# Nanobody side chains at the surface of PqqA binding protein

The target was PqqA binding protein from Pseudomonadota: MNGPSLATTVVPRVGAGFRLQWEPAQDAHVLLYPEGMVKLNPSAGEIMKRCDGERSLGAIVNELETVFNAQGLHGDVEAFVRMAGQQRWLQWD

The starting nanobody, numbered sequentially along its chain, was: EVQLVESGGGLVQPGGSLRLSCAASGFYFLIDSMSWVRQAPGKGLEWVATISSSGGSTDYVDSVKGRFTISRDNAKKSLYLQMNSLRAEDTAVYYCARQDVTGDGLDYRGQGTLVTVSS

Computed backbone of the complex, before any changes:
Amino acid sequence: MNGPSLATTVVPRVGAGFRLQWEPAQDAHVLLYPEGMVKLNPSAGEIMKRCDGERSLGAIVNELETVFNAQGLHGDVEAFVRMAGQQRWLQWD
Amino acid sequence: EVQLVESGGGLVQPGGSLRLSCAASGFYFLIDSMSWVRQAPGKGLEWVATISSSGGSTDYVDSVKGRFTISRDNAKKSLYLQMNSLRAEDTAVYYCARQDVTGDGLDYRGQGTLVTVSS
């Protein structure tokens, strides 16, 4: 059993020390930090680019469902956001 | 939650065929590449094949080229592996996998499906 679920009202943002950037040479989003870079897979990039400190988790899920014409994405997005928080790629109050 | 459920394994004679299926859930299936990996008894994991999200690009380990075909049905969120001309060395537990978030590896979480090739 994983840790407690995140409230849909949390508002994630890119964590201190990281900068999210589109890297054309890699055809991918990357997270830049002083010691290096993390290349993100396409689904991670789509989630991270919406983590702007203004959109709630619920809003991010709704947007992804609309853009990808899909339903039931909350669990996947929450799992990613939780993992990204553990990695400090994302943070929220 | 990410869920990967493999099926279609079984006991088959050398030269035979099997079709493996993987039922996936989640939005990642629509935009990330998907793979099959296998683990033979007492051995480590071996990458078998990868297919792009659109299905337009495939790649295979040399030992299965010409015998195995990876495919996907995005409407059904399903990944397939058609295995023909099976050999004893194909005996393994087969897992479907998604590309890891960082792209450094593969993320597989299913129970796998056992393929036994034996006379």
């Amino acid at each position: 059993m994983n840790g407690p679920s995140l409230a849909t009202t949390v508002v994630p943002r890119v964590g201190a020390g990281f900068r999210l950037q589109w890297e054309p040479a890699q055809d991918a989003h990357v997270l830049l930090y002083p010691e290096g870079m993390v290349k993100l897979n396409p689904s991670a990039g789509e989630i991270m680019k919406r983590c702007d400190g203004e959109r709630s988790l619920g809003a991010i899920v709704n947007e992804l469902e609309t853009v990808f014409n899909a339903q039931g994405l909350h669990g996947d997005v929450e799992a990613f956001v939780r993992m990204a928080g553990q990695q400090r790629w994302l943070q929220w109050d | 939650e990410v869920q990967l459920v493999e099926s279609g394994g079984g006991l088959v004679q050398p030269g035979g065929s099997l079709r493996l299926s993987c039922a996936a859930s989640g939005f990642y299936f629509l935009i990330d590449s998907m793979s099959w990996v296998r683990q033979a008894p007492g051995k480590g994991l071996e990458w078998v094949a990868t297919i792009s999200s659109s299905g337009g690009s495939t790649d295979y380990v040399d030992s299965v080229k010409g015998r195995f075909t990876i495919s996907r049905d995005n409407a059904k969120k399903s990944l397939y592996l058609q295995m023909n001309s099976l050999r004893a060395e194909d005996t393994a537990v087969y897992y479907c996998a998604r590309q890891d978030v960082t792209g450094d590896g593969l993320d597989y979480r299913g129970q796998g499906t056992l393929v036994t090739v034996s006379s």

All structures and binding outcomes described here were computed, not measured.

## CDR1 and CDR3 around target residues Asn41 and Ser43

The first mutant changed binder Ile31 to Asp. This CDR1 isoleucine had rested against target Pro42, Ser43, Glu46 and Phe68. The mutant was predicted to bind far more weakly than the starting design, and it could not be placed reliably on the target. Aspartate probably suited the site poorly because it replaced hydrophobic surface beside target Phe68 and brought a negative charge close to target Glu46.

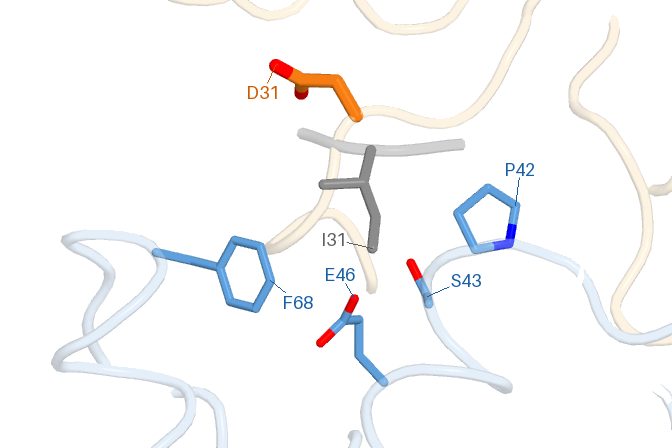
Binder Ile31 to Asp, with the old side chain in gray, the new in orange, and target Pro42, Ser43, Glu46 and Phe68 in blue. Each close-up shows one of several predicted models, with close polar atoms joined by dashes; the text goes by what most predictions agree on, which may be fewer bonds.

In the binder's CDR3, Thr102 to Lys replaced a residue that only grazed target Val38 and Lys39. Predicted binding was about the same, so the starting design was kept. The lysine lay against target Trp89, but that contact apparently brought no net benefit.

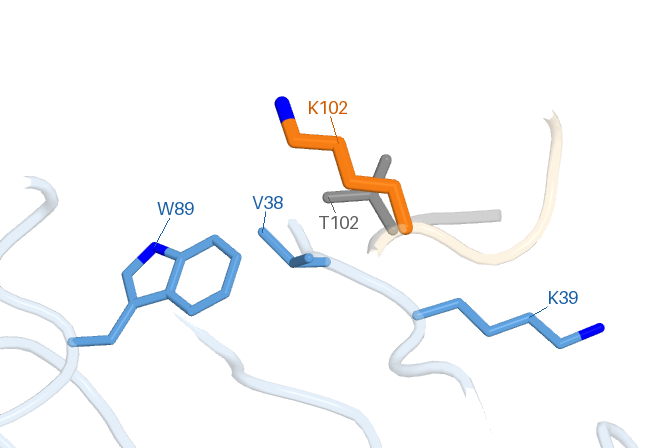
Binder Thr102 to Lys, with target Val38, Lys39 and Trp89.

Binder Phe27 to Tyr was paired with Arg98 to Tyr. The phenylalanine had touched target Ser43, Ile47, Phe68 and Leu73, with its backbone hydrogen-bonded to Asp76, while the arginine had hydrogen-bonded to target Ser43. The pair left predicted binding essentially unchanged and was not retained. Tyr27 kept much of the packing, exchanged target Phe68 for Leu64 and bonded to the backbone of target Ser43, whereas Tyr98 made no lasting contact. A gain may have offset a loss, or neither may have mattered much.

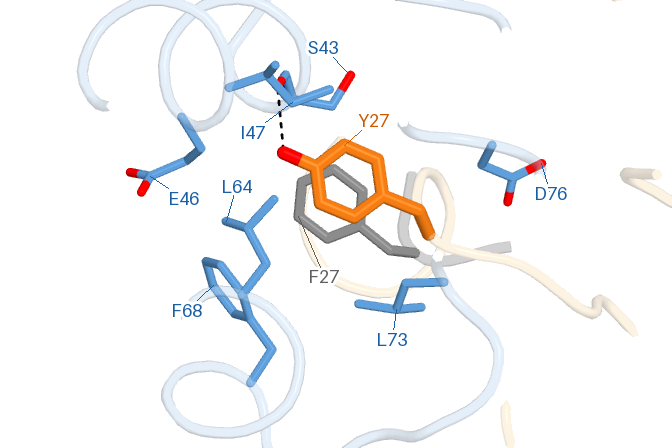
Binder Phe27 to Tyr, with target residues including Ser43, Ile47, Leu64 and Asp76.

The next mutant combined binder Leu30 to Phe, Asp100 to Pro and Gly103 to Arg. Leu30 had brushed target Phe68 and Ala70, the Asp100 backbone had hydrogen-bonded to target Asn41, and Gly103 had lightly touched target Lys39. It was predicted to bind much more weakly, and no dependable complex emerged. Proline restricts the backbone and lacks an amide hydrogen, so it may have disturbed CDR3, although either other mutation could have contributed.

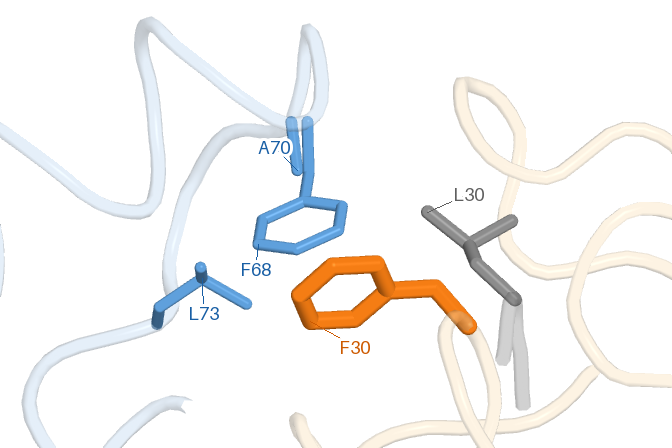
Binder Leu30 to Phe, beside target Phe68, Ala70 and Leu73.

Binder Phe27 to Val, Asp100 to Ile and Val101 to Pro came together. Phe27 had occupied the patch around target Ile47, Phe68 and Leu73. Both CDR3 residues had made backbone hydrogen bonds to target Asn41, and Val101 had also nestled against target Phe80, Met83 and Trp89. This mutant was predicted to bind more weakly, and its position on the target was uncertain. Proline at 101 could have disrupted the backbone pairing, but its effect was not isolated.

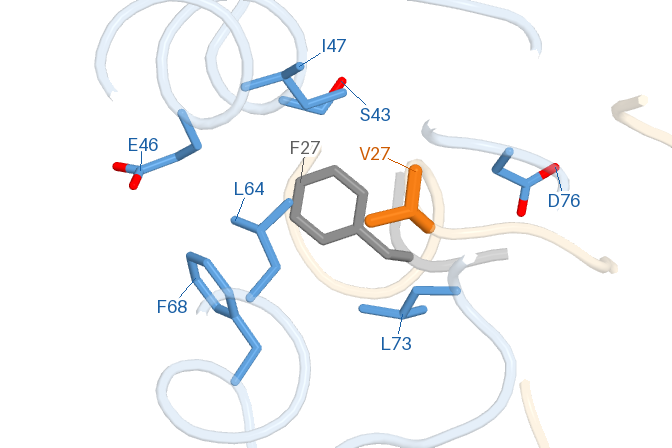
Binder Phe27 to Val, with target residues including Ile47, Phe68 and Leu73.

Within CDR1, Tyr28 to Phe accompanied Ile31 to Arg and Asp32 to Tyr. Tyr28 had skimmed target Ser43 and Asp76, Ile31 had covered the site beside target Phe68, and Asp32 had hydrogen-bonded to the side chain and backbone of target Ser43. The result was predicted to bind far more weakly. No reliable structure showed why, but the larger residues at 31 and 32 may have crowded the target helix and displaced the aspartate's hydrogen bonds.

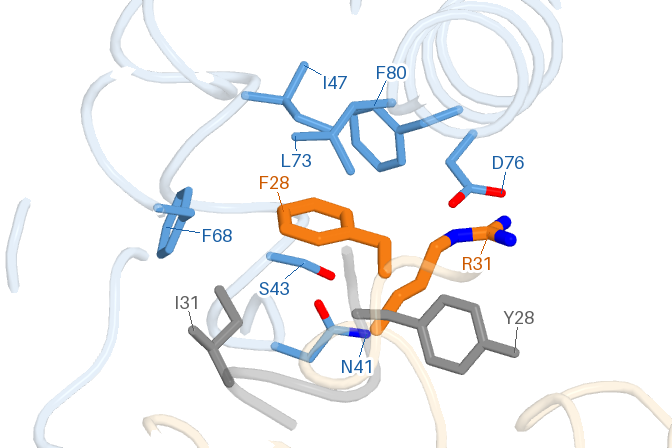
Binder Tyr28 to Phe and Ile31 to Arg, with target residues including Ser43, Phe68 and Asp76.

Another mutant carried binder Ile31 to Tyr, Asp32 to Thr and Val101 to Leu. Ile31 and Asp32 had both met target Ser43, while Val101 had reached target Phe80, Met83 and Trp89. Predicted binding was again much weaker, leaving the starting sequence as the best design so far. The complex was poorly defined, so extra bulk at 31 or 101 and loss of the carboxylate at 32 all remained possible causes.

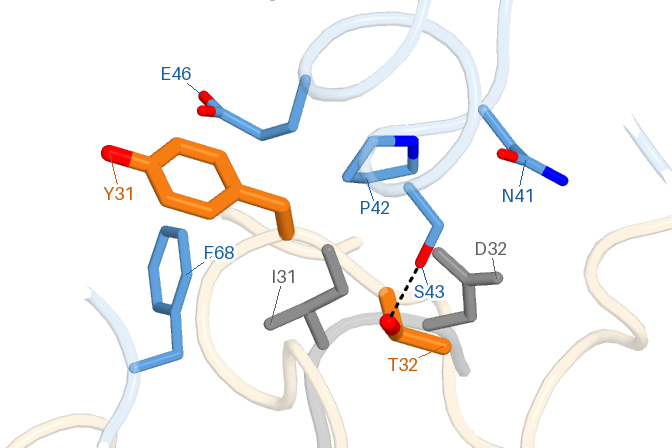
Binder Ile31 to Tyr and Asp32 to Thr, with target Asn41, Pro42, Ser43, Glu46 and Phe68.

## CDR1 and the target helix bearing Asp76

Binder Tyr28 to Leu was combined with Ser33 to Pro. The tyrosine had made only glancing contact with target Ser43 and Asp76, and the serine had no consistent partner. This mutant was predicted to bind more tightly and became the best design so far. Leu28 settled against target Ser43, Ile47, Leu73, Asp76 and Val77, and Pro33 met target Pro42. Meanwhile, binder Phe27 lost contact with target Ser43, Ile47 and Phe68. The loop appeared to have redistributed its hydrophobic packing, and either mutation could have supplied the gain.

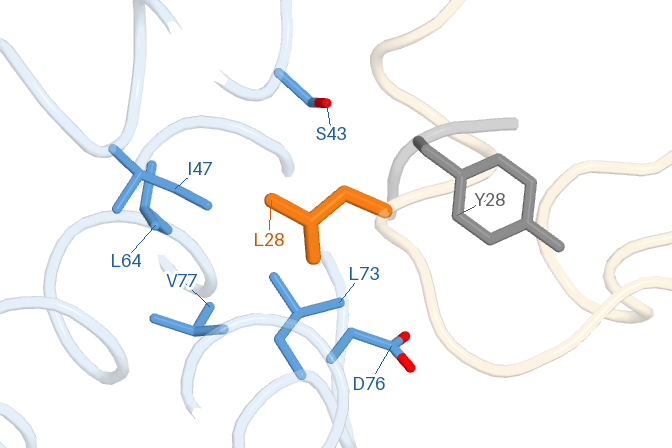
Binder Tyr28 to Leu, among target Ser43, Ile47, Leu64, Leu73, Asp76 and Val77.

On that background, binder Leu28 to Val shortened the side chain that had stretched from target Ser43 and Ile47 across to Val77. The mutant was predicted to bind far more tightly and was carried forward. Valine touched just target Asp76 and Val77, but binder Leu30 now rested on target Ala70, and binder Gly103 formed a backbone-to-backbone hydrogen bond with target Lys39. The smaller, beta-branched residue may have let both loops seat better. A side chain's own contacts can thus be a poor guide to its value.

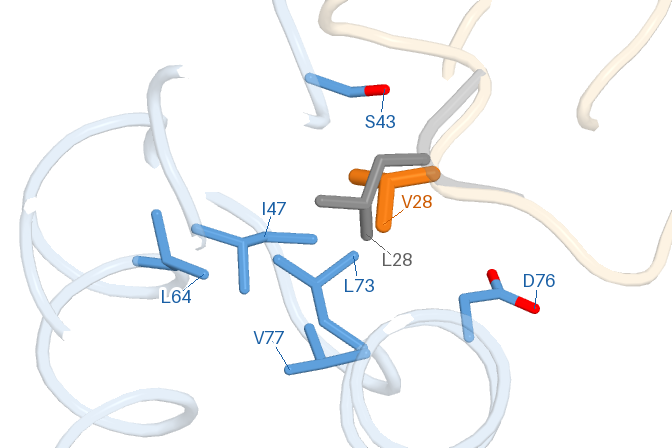
Binder Leu28 to Val, among target Ser43, Ile47, Leu64, Leu73, Asp76 and Val77.

## CDR3 along target Lys39 and Asn41, with neighboring CDR1 positions

Binder Gly103 to Phe and Asp104 to Leu altered residues that both held target Lys39, the glycine through its backbone and the aspartate through a salt bridge. The mutant was predicted to bind much more weakly than the best design so far. Phe103 spread over target Lys39, Leu40, Asn41 and Pro42, but Leu104 found no stable partner. The polar links to Lys39 disappeared, as did the bond from binder Asp100 to target Asn41. Added hydrophobic contact seemingly could not replace them.

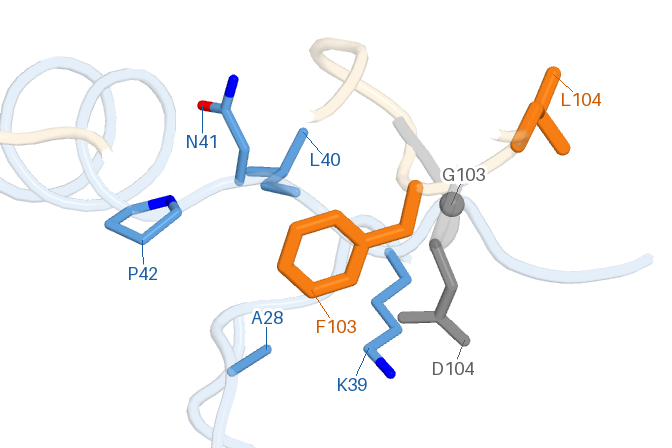
Binder Gly103 to Phe and Asp104 to Leu, with target Ala28, Lys39, Leu40, Asn41 and Pro42.

Next came binder Ile31 to Phe, Gln99 to Met and Thr102 to Gln. On the target, Ile31 had touched Pro42, Ser43, Glu46 and Phe68, Gln99 had engaged Asn41, and Thr102 had by now settled against Val38 and Trp89. Predicted binding weakened greatly. Met99 preserved the Asn41 contacts, but Phe31 traded target Pro42 for Leu64, and Gln102 lost the threonine's packing. Binder Asp32 also lost a hydrogen bond to target Asn41, and binder Leu30 left target Ala70, suggesting that the larger side chains had unsettled their neighbors.

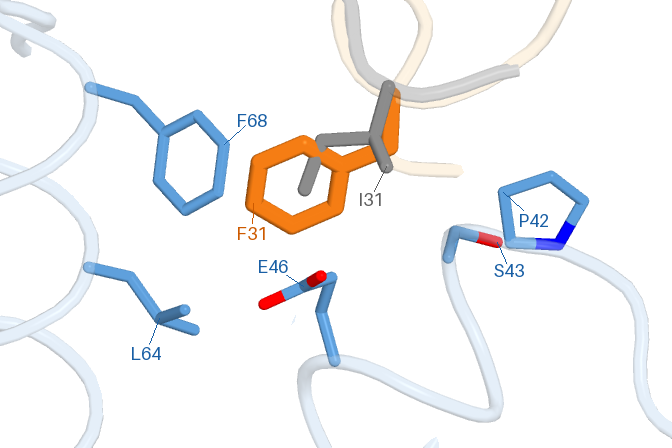
Binder Ile31 to Phe, with target Pro42, Ser43, Glu46, Leu64 and Phe68.

Binder Gly103 to Ser was made alone, at the residue whose backbone paired with target Lys39. This mutant was predicted to bind more weakly. Serine hardly reached Lys39, and the backbone bond from binder Asp100 to target Asn41 was lost as well. Phenylalanine here had been accompanied by the same missing bonds, so the loop probably relied on a conformation or close approach that glycine allows.

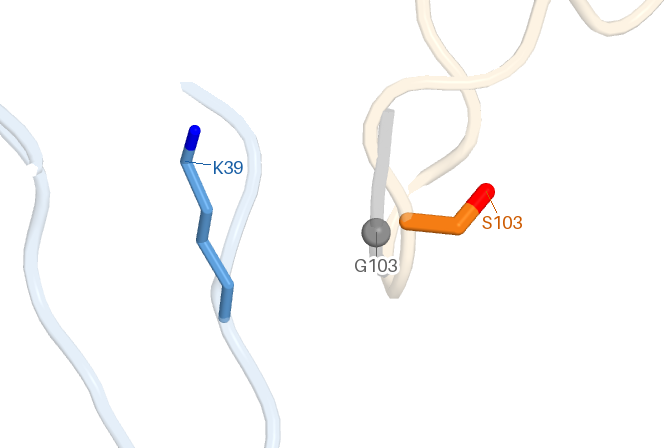
Binder Gly103 to Ser, beside target Lys39.

Binder Leu30 to Ser was joined by Gln99 to Glu and Asp100 to Gly. The leucine had lain against target Phe68, Ala70 and Leu73, and the other two had made backbone hydrogen bonds to target Asn41. The combination was predicted to bind far more weakly. Glu99 kept its contacts, but Ser30 and Gly100 only brushed the target. Binder Ile31 lost target Glu46, and binder Gly103 lost its bond to target Lys39. Reduced hydrophobic packing and a floppier CDR3 were both plausible causes.

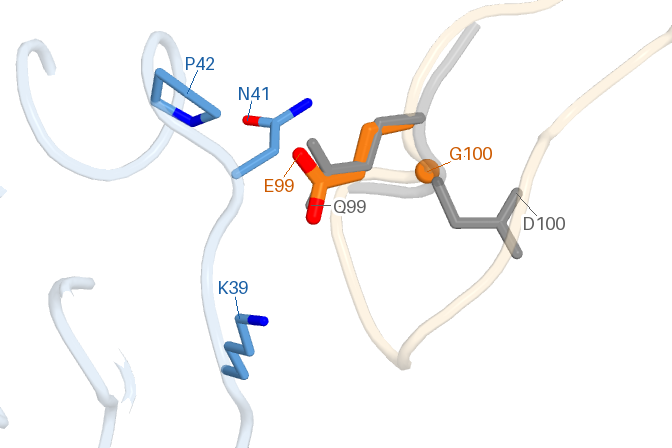
Binder Gln99 to Glu and Asp100 to Gly, with target Lys39, Asn41 and Pro42.

In the following mutant, binder Asp32 to Ser accompanied Asp104 to Ser. Asp32 had hydrogen-bonded to target Asn41 and Ser43, and Asp104 had formed the salt bridge with target Lys39. Much weaker binding was predicted, with no trustworthy placement of the nanobody. Serine is shorter and uncharged, so it probably could not reproduce these interactions, although the two substitutions could not be judged separately.

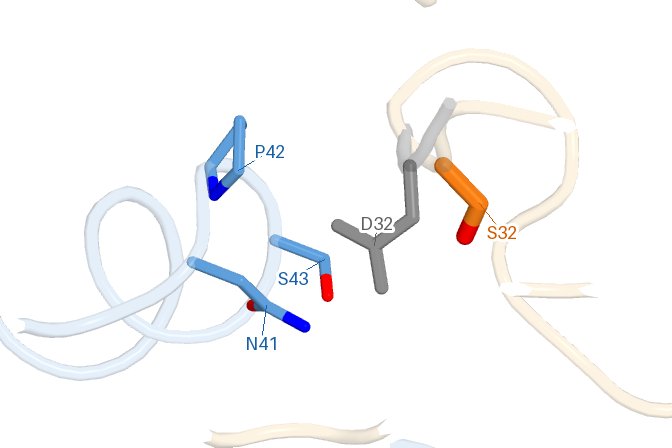
Binder Asp32 to Ser, with target Asn41, Pro42 and Ser43.

Binder Val101 to Leu was then examined by itself. The valine had paired its backbone with target Asn41 and set its side chain against target Met83 and Trp89. The mutant was predicted to bind far more weakly. Leucine touched Asn41 and Trp89 but lost Met83 and the backbone pairing. Binder Leu30, Asp100 and Thr102 also lost their respective links to target Ala70, Asn41 and Val38. One extra carbon and a shifted branch point apparently sufficed to push the loop out of position.

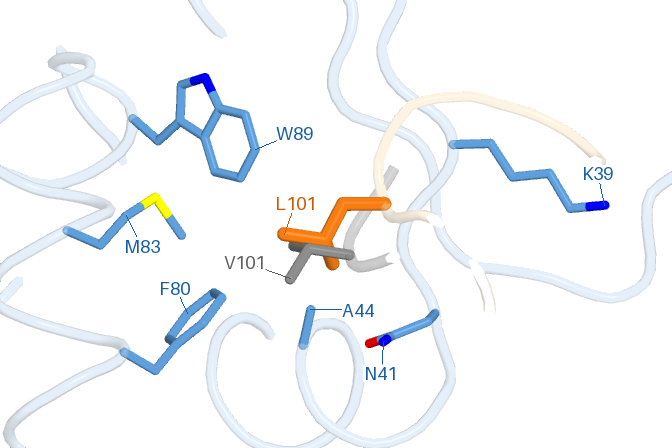
Binder Val101 to Leu, with target residues including Asn41, Phe80, Met83 and Trp89.

## CDR1 from target Asp76 to Phe68, with accompanying CDR3 positions

Binder Gly26 to Arg changed a residue that had made faint contact with target Asp76 and Ala79. Predicted binding became much weaker. The arginine only grazed Asp76 and formed no salt bridge with it. Elsewhere, binder Asp32 lost its bond to target Asn41, and binder Asp104 its salt bridge to target Lys39. The local contacts did not explain these distant losses.

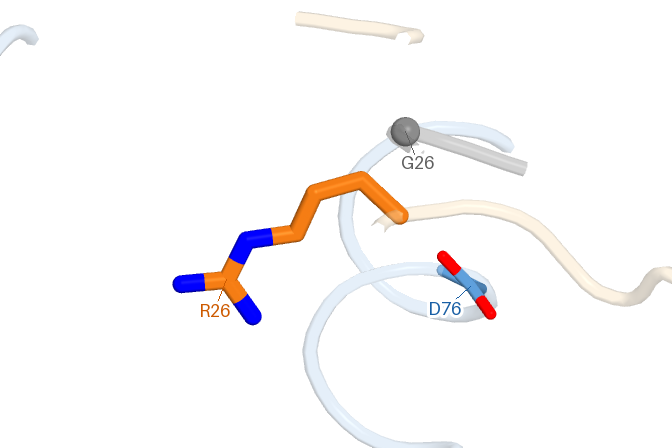
Binder Gly26 to Arg, near target Asp76.

Binder Val28 to Leu was paired with Asp104 to Glu. The valine had touched target Asp76 and Val77, and the aspartate had paired with target Lys39. This mutant was predicted to bind more weakly. The nanobody shifted, placing Leu28 against target Ser43, Phe68 and Leu73 and leaving Glu104 without a steady partner. New contacts included a salt bridge from binder Arg98 to target Asp76, but binder Leu30 lost target Phe68 and Ala70. The outcome agreed with the earlier preference for valine at 28, though the longer acid may also have contributed.

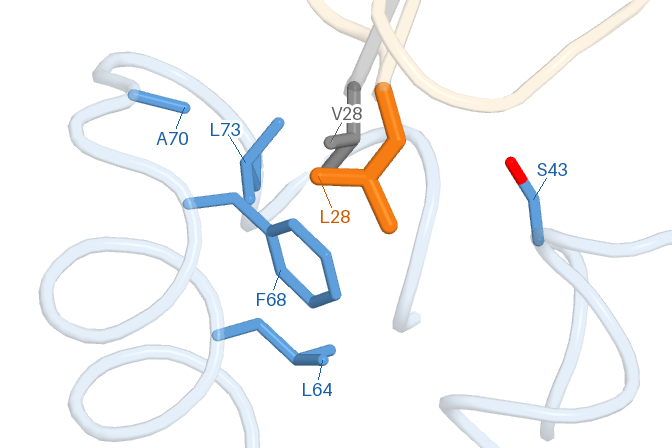
Binder Val28 to Leu, with the old binder overlaid on the new pose beside target Ser43, Leu64, Phe68, Ala70 and Leu73.

Binder Gly26 to Val came with Leu30 to Glu. The glycine had skirted target Asp76 and Ala79, while the leucine had covered target Phe68, Ala70 and Leu73. The mutant was predicted to bind far more weakly and yielded no convincing bound arrangement. A carboxylate on that nonpolar patch would probably be costly, although an effect of Val26 could not be excluded.

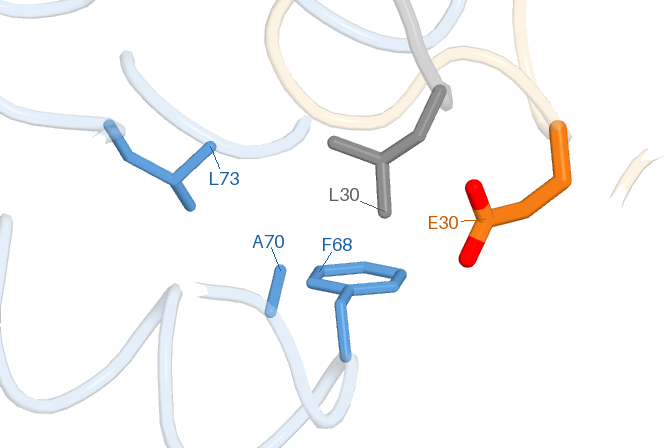
Binder Leu30 to Glu, with target Phe68, Ala70 and Leu73.

Binder Gly26 to Phe, Ile31 to Leu and Asp100 to Ser were made together. Gly26 had lightly touched target Asp76 and Ala79, Ile31 had met target Pro42, Ser43, Glu46 and Phe68, and the Asp100 backbone had bonded to target Asn41. This mutant was predicted to bind more tightly and became the best design so far. Phe26 lay against target Met1 and made a backbone hydrogen bond to target Asp76. Leu31 kept all the isoleucine's partners except Pro42, and Ser100 kept the backbone bond, though binder Leu30 lost target Ala70. The new contacts at 26 offered one explanation, but no mutation was tested alone.

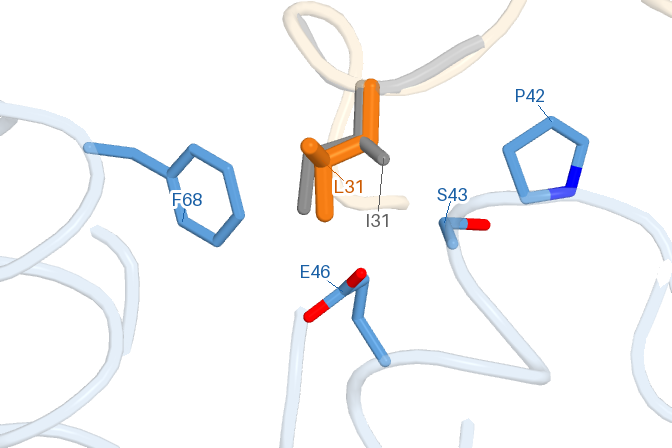
Binder Ile31 to Leu, with target Pro42, Ser43, Glu46 and Phe68.

## The interface as a whole

That mutant was the best overall and was predicted to bind far more tightly than the starting design. It carried Gly26 to Phe, Tyr28 to Val, Ile31 to Leu, Ser33 to Pro and Asp100 to Ser.

Its sequence was: EVQLVESGGGLVQPGGSLRLSCAASFFVFLLDPMSWVRQAPGKGLEWVATISSSGGSTDYVDSVKGRFTISRDNAKKSLYLQMNSLRAEDTAVYYCARQSVTGDGLDYRGQGTLVTVSS

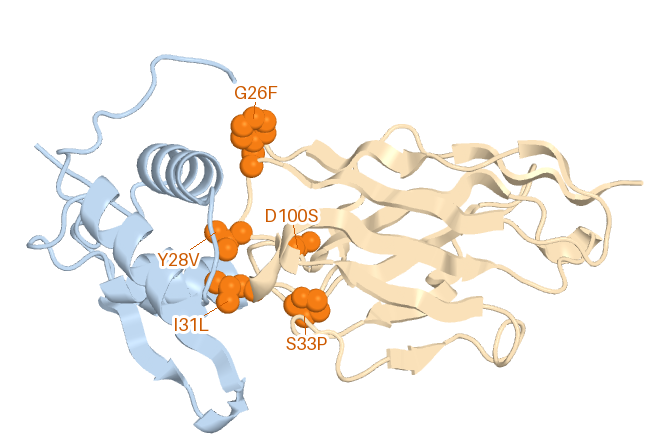
The final complex, with the target in pale blue, the binder in pale orange and side chains that differ from the start as orange spheres.

In CDR1, the predictions favored nonpolar side chains of suitable size around a polar anchor. Binder position 28 preferred a compact valine near target Leu73 and Asp76. Leucine at 30 and leucine or isoleucine at 31 covered target Phe68, while binder Asp32 hydrogen-bonded to target Asn41 and Ser43. Binder Phe26 and Pro33 met target Met1 and Pro42, respectively, though each arrived with other mutations. In the binder's framework, Lys77 engaged target Gly72 and Asp76 but was never varied.

In CDR3, the predictions favored a backbone lying close along target Lys39 and Asn41. Positions 99 and 100 hydrogen-bonded through their backbones, and 100 accepted aspartate or serine. The best design kept valine at 101 and threonine at 102 against target Trp89, glycine at 103, and aspartate at 104 for the salt bridge to target Lys39.

The predictions disfavored mutants with charged or aromatic residues at binder positions 30 or 31, arginine at 26, proline at 100 or 101, or a replacement for Asp32 or Asp104, although much of that evidence came from combined mutations. Even the modest enlargements Val101 to Leu and Gly103 to Ser were each enough to weaken predicted binding.